# Fitting a minibinder to a small nonpolar patch among charges

How does a binder grip a surface where alanines and a threonine offer little to bury, and nearby charged side chains favor water? That is the problem at this site on bacterial phosphoribosyl-AMP cyclohydrolase. Every structure and effect described here comes from computational prediction, and none is measured.

Target sequence: MAHQLGRPDHSPTGSSTVSQTSGPETSFAERGSKAEVEEGELLMPAFDANGLITCVTTHADTGEVLMVAHMNAEALARSIATGQAWYWSRSRQTLWHKGDTSGQLQTIVDMRVDCDQDAIWIKVRVGGDGGCCHTGRESCFYRSVPLGGASRLLIPTGS

Starting minibinder, 64 residues: QKELSDDEFERRFNEYLESNPEFQELIQKAVKQGGATPEERKEYYELEKKLEKEFRELVKKAQQ

On the binder's first helix, D7 forms a salt bridge with target R92, and N14 hydrogen-bonds to target R78. The second helix covers target F28, A77, R78 and A81, while the third rests against target T82. Swaps always refer to the binder, and each variant is compared with the working design, the best so far.

## 1. E10Q + N14I + G35K + Y45Q

Is this set beneficial, detrimental or neutral? Strongly detrimental, by prediction, with no reliable placement on the target. N14 hydrogen-bonds to target R78 and lies against target L95. Isoleucine cannot make that bond, a plausible cost, though the other swaps may contribute.

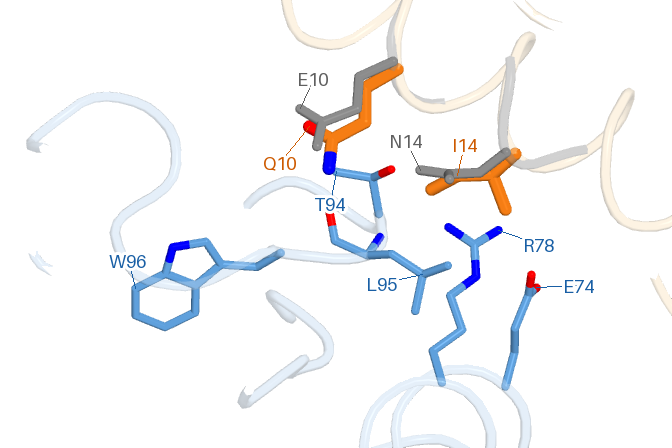
N14I and E10Q are overlaid on the earlier pose, old side chains gray and new orange, with target R78, T94 and L95 in blue. The close-ups each come from a single predicted structure, whose polar contacts are dashed; some don't hold up in repeat predictions, and the text doesn't count them.

## 2. E10D + F23Y

Does this pair improve complementarity? No, predicted binding worsens greatly, and the pose becomes uncertain. Aspartate shortens a side chain that only grazes target T94 and L95, while tyrosine adds a hydroxyl to the ring against target R78. Either could be responsible.

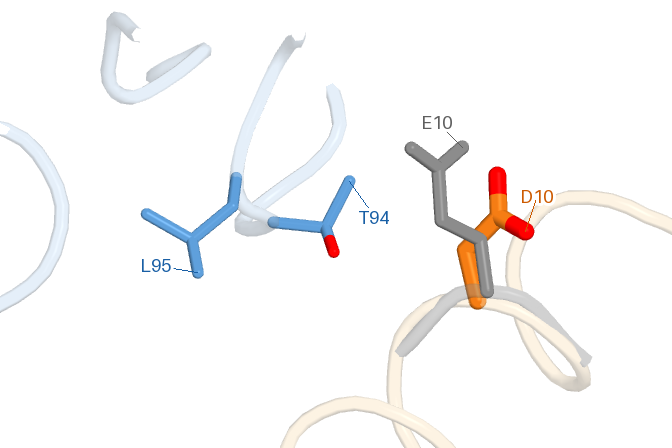
E10D is overlaid on the earlier pose beside target T94 and L95.

## 3. R41Q

Could we order R41Q without worrying about losing binding? Going by the prediction, yes: binding should hold steady. Glutamine meets target T82 as arginine does, suggesting that the charge is dispensable. The pose shifts and binder Q28 gains a hydrogen bond to target S27, but the swap is not kept.

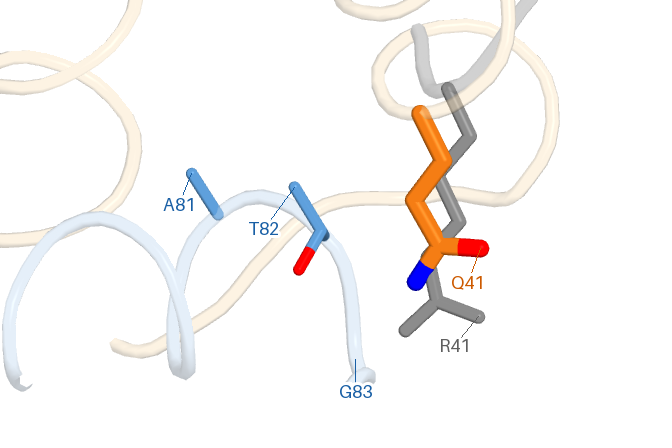
R41Q appears with target A81, T82 and G83.

## 4. E10H + N14D + L17Q + V31M

True or false: these swaps favor binding. False; they are predicted to disfavor it heavily, leaving no dependable pose. Methionine may crowd valine's place against target F28 and A77, and N14D alters a partner of target R78, but neither effect is isolated.

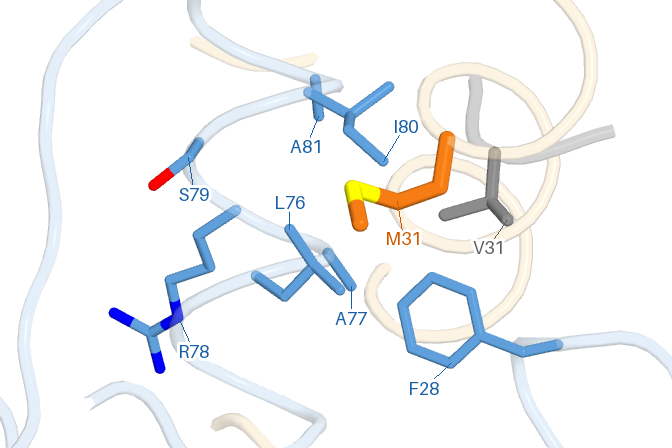
V31M is superimposed on the earlier pose near target F28, A77 and I80.

## 5. D6E + D7E + V31I + Y45F

Suppose we claim this variant and the working design bind about equally. Does that hold? No, its modelled binding is far worse. Lengthening D7 might disturb its salt bridge to target R92, but with four swaps and an unreliable pose, the cause stays open.

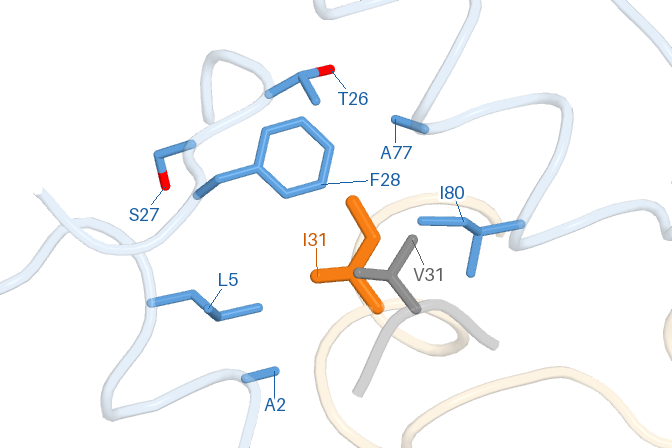
V31I is shown with target F28, A77 and I80.

## 6. R11F + E18A + Y44F + E48D

What is the verdict: tighter, looser or the same? Much looser, as computed, with no settled pose. E18A removes a negative charge close to target E74, which sounds helpful. Any benefit may be outweighed by lost packing there, or by replacing R11 near polar target Q93 and T94.

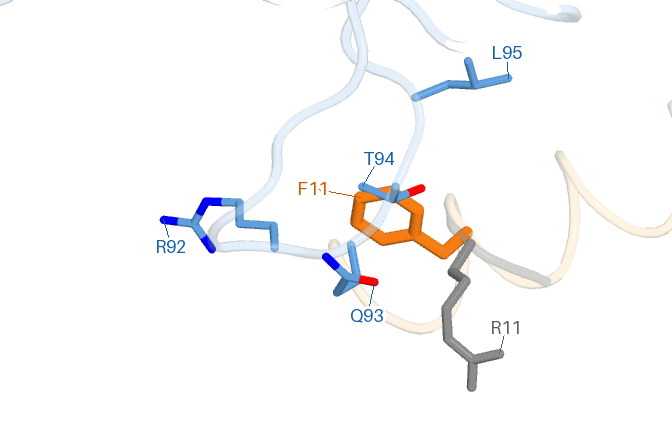
R11F is laid onto the earlier pose by target R92, Q93 and T94.

## 7. V31K

Which label fits V31K: beneficial, detrimental or neutral? Severely detrimental in the prediction, which finds no convincing pose. Valine nestles against target F28 and A77, and a long, charged lysine probably pays too much to shed water there.

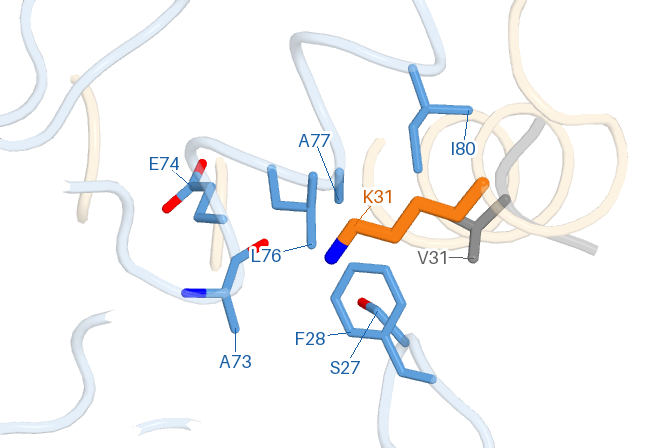
V31K is overlaid on the earlier pose near target F28, E74 and A77.

## 8. V31L + E48W

Do these larger side chains improve the fit? No, predicted binding falls sharply, and placement is uncertain. Leucine changes the shape presented to target F28 and A77, while tryptophan adds bulk where E48 only brushes target R78. Either might cause crowding.

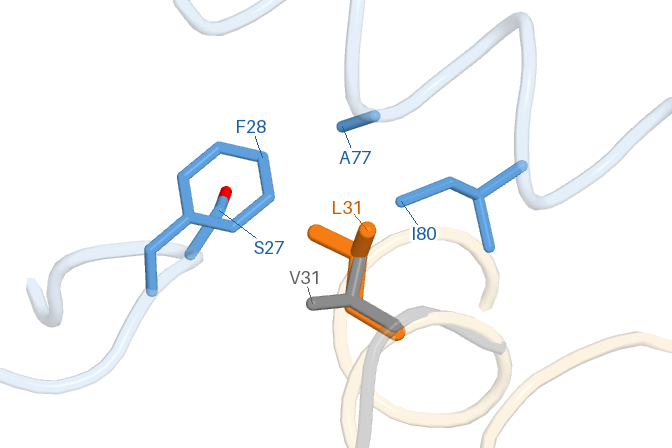
V31L is superimposed on the earlier pose beside target F28, A77 and I80.

## 9. D7E + E10V + G35F + Y44E

Is this variant safe to order? No, binding is expected to drop steeply, and no clear pose emerges. Y44E puts a charge in place of a ring against target T82, and G35F may strain the loop near target I80. Their effects cannot be separated from the rest.

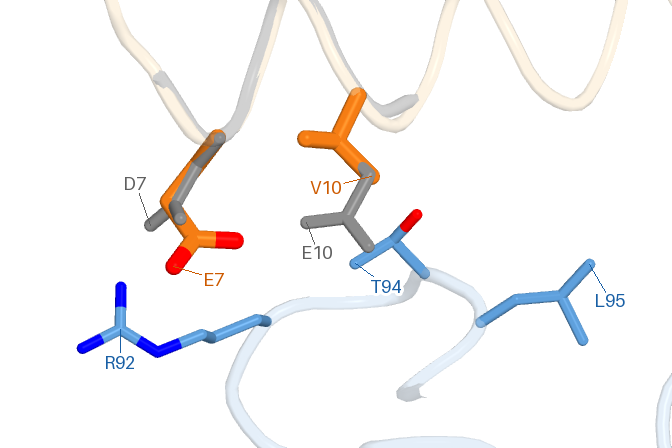
D7E and E10V are laid onto the earlier pose near target R92, T94 and L95.

## 10. Y45F

True or false: Y45F favors binding. True, by prediction, and this becomes the working design. The ring still lies against target T82, the pose shifts, and binder Q24 gains a hydrogen bond to target E74. Losing the hydroxyl may let the ring settle more comfortably, a benefit hidden among the swaps of variant 5.

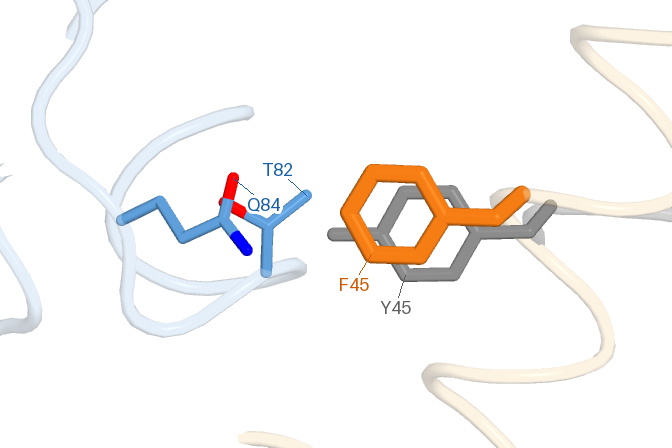
Y45F appears beside target T82 and Q84.

## 11. R11E + E18R + Q24D + Y44E

Does this variant bind about as well as the working design? No, it is predicted to bind far worse, without a trustworthy pose. E18R might complement target E74, but Q24D turns that residue's hydrogen-bond partner into a like charge. R11E also removes a donor to the backbone of target R92.

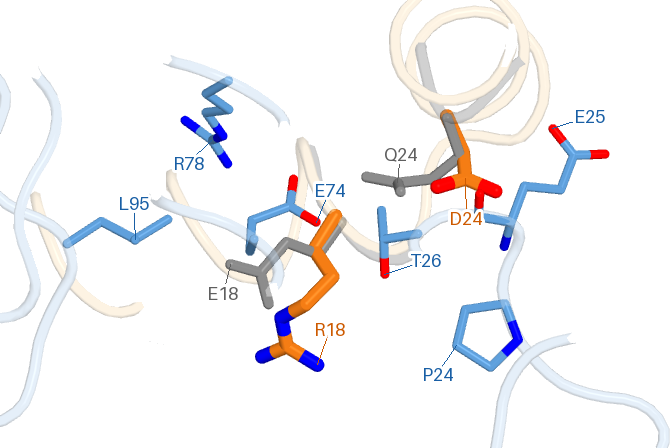
E18R and Q24D are overlaid on the earlier pose near target E74 and R78.

## 12. V31K

With F45 in place, does V31K make binding tighter, looser or the same? Again much looser, as modelled, with placement unresolved. Valine's neighbors are still target F28 and A77, strengthening the inference that this spot needs a nonpolar partner.

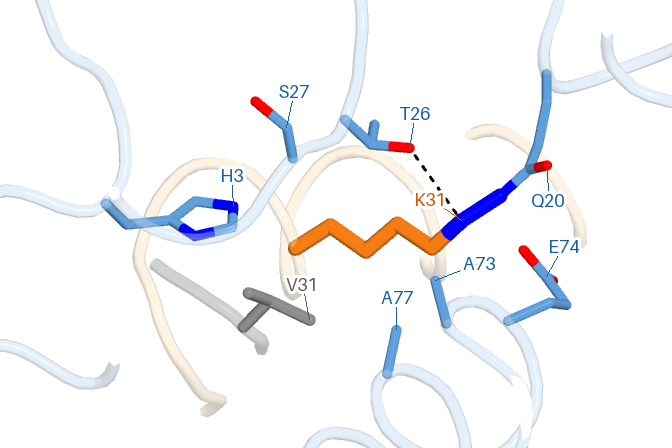
V31K is shown with target S27, A73, E74 and A77.

## 13. E10Q

Would you call E10Q beneficial, detrimental or neutral? Neutral, by prediction, so it is not kept. The salt bridge to target R92 becomes a hydrogen bond, and glutamine also touches target T94 and bonds to the backbone of target L95. Binder R11 gains contact with target Q93. These additions may offset the lost charge pairing.

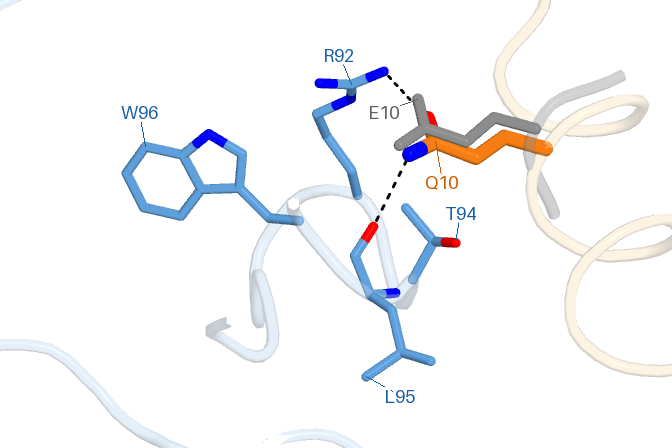
E10Q appears with target R92, T94 and L95.

## 14. E10A + E25K

Does this pair make the surfaces more complementary? No, computed binding is much weaker and the pose unreliable. Alanine gives up the salt bridge to target R92 with no polar substitute. That seems the likelier cause, since binder E25 has no lasting target contact, though its charge reversal could matter.

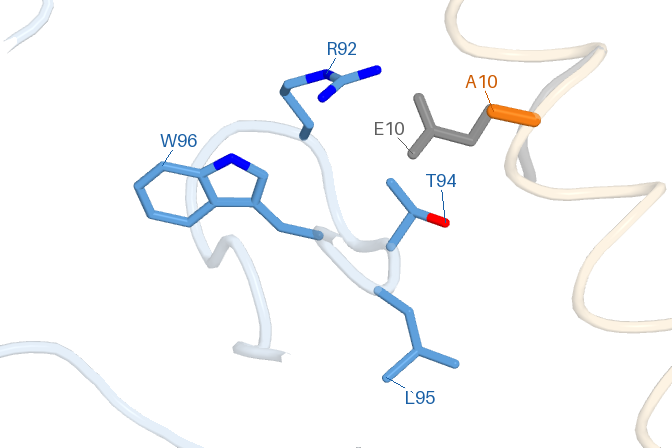
E10A is laid onto the earlier pose beside target R92, T94 and L95.

## 15. V31I + R41K

Can we order this pair and expect to keep binding? Yes, predicted binding improves, and both swaps join the working design. Isoleucine retains the contacts with target F28 and A77. Lysine stays against target T82 but loses arginine's hydrogen bond to that backbone, and binder Q24 loses its bond to target E74. These contacts do not explain the gain.

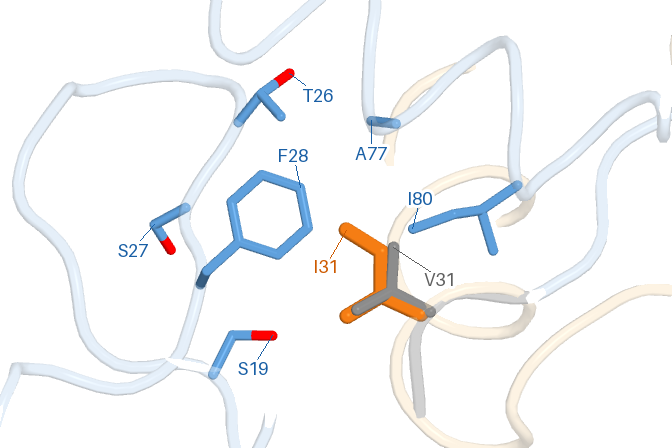
V31I appears near target F28, A77 and I80, with the old binder laid onto the new pose.

## 16. D6E + D7E + E40Q + K41R

True or false: this combination favors binding. False; it is predicted to hurt badly, leaving no definite pose. Binder D6 and E40 lack steady contacts, and earlier working designs tolerate R41. Suspicion therefore falls on D7E beside target R92, although it is never tested alone.

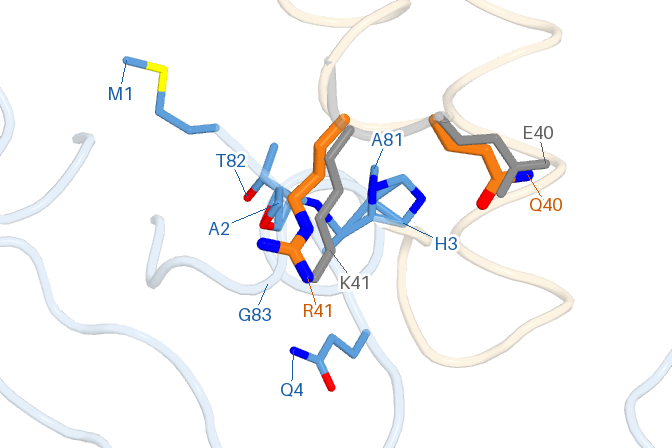
K41R and E40Q are overlaid on the earlier pose near target A81, T82 and G83.

## 17. P21K

Is it fair to claim that P21K leaves binding about equal? No, the variant is predicted to bind worse. Neither side chain makes steady target contact, so the interface offers no explanation. Proline may help shape the start of the second helix.

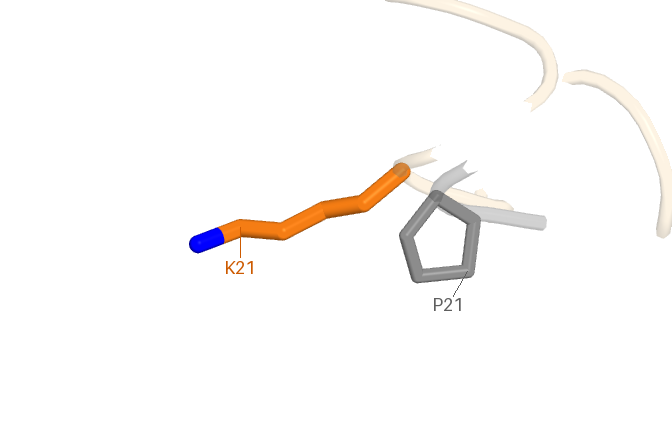
P21K is shown with no target residue close enough to draw.

## 18. F13L + N20D + I31V + A36G

Your verdict: tighter, looser or the same? Tighter, as predicted, and all four swaps are kept. Where A36 leans on target A81, glycine makes a backbone-to-backbone hydrogen bond, perhaps by letting the loop approach differently. The restored V31 touches target I80 as well as F28 and A77, while binder I27 loses contact with target R78. Positions 13 and 20 remain without steady contacts, and no single swap can take the credit.

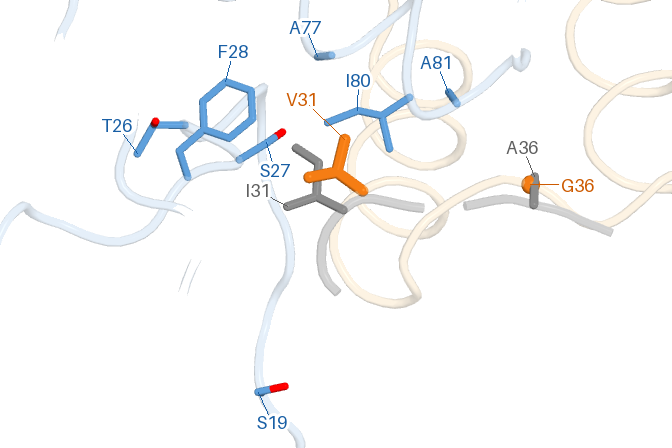
I31V and A36G appear with target F28, A77, I80 and A81.

## What does this target want?

Variant 18 is the best overall, with predicted binding far better than the start. It carries F13L + N20D + A36G + R41K + Y45F.

Final sequence: QKELSDDEFERRLNEYLESDPEFQELIQKAVKQGGGTPEEKKEYFELEKKLEKEFRELVKKAQQ

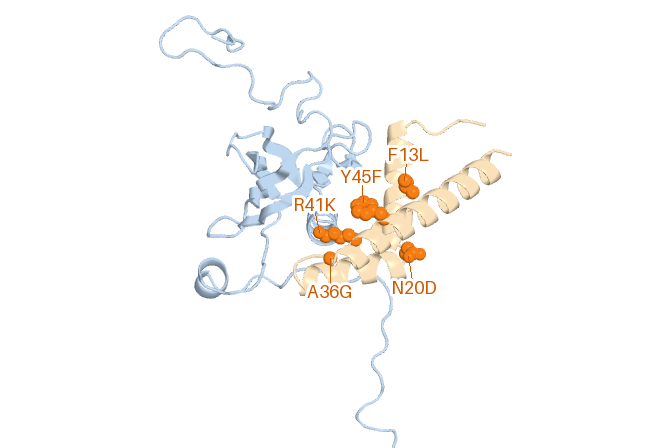
The final complex shows the target in pale blue and the binder in pale orange, with side chains that differ from the start as orange spheres.

The predictions favor a polar first helix, with D7, E10 and R11 engaging target R92, and N14 and E18 engaging target R78. Glutamine also serves at position 10. On the second helix they favor nonpolar contacts: F23 against target R78, I27 and A30 over target A77 and A81, and valine or isoleucine at 31 beside target F28. Glycine at 36 accompanies a backbone bond to target A81.

Around target T82, they favor a long polar side chain at 41 and rings at 44 and 45, which also reach target W86 and H97, respectively. Phenylalanine at 45 is the only gain traced to a single swap.

The predictions argue directly against lysine at 31 or 21. More tentatively, because these swaps come only in groups, they discourage lengthening D7, shortening E10, replacing N14 or putting a negative charge at 44.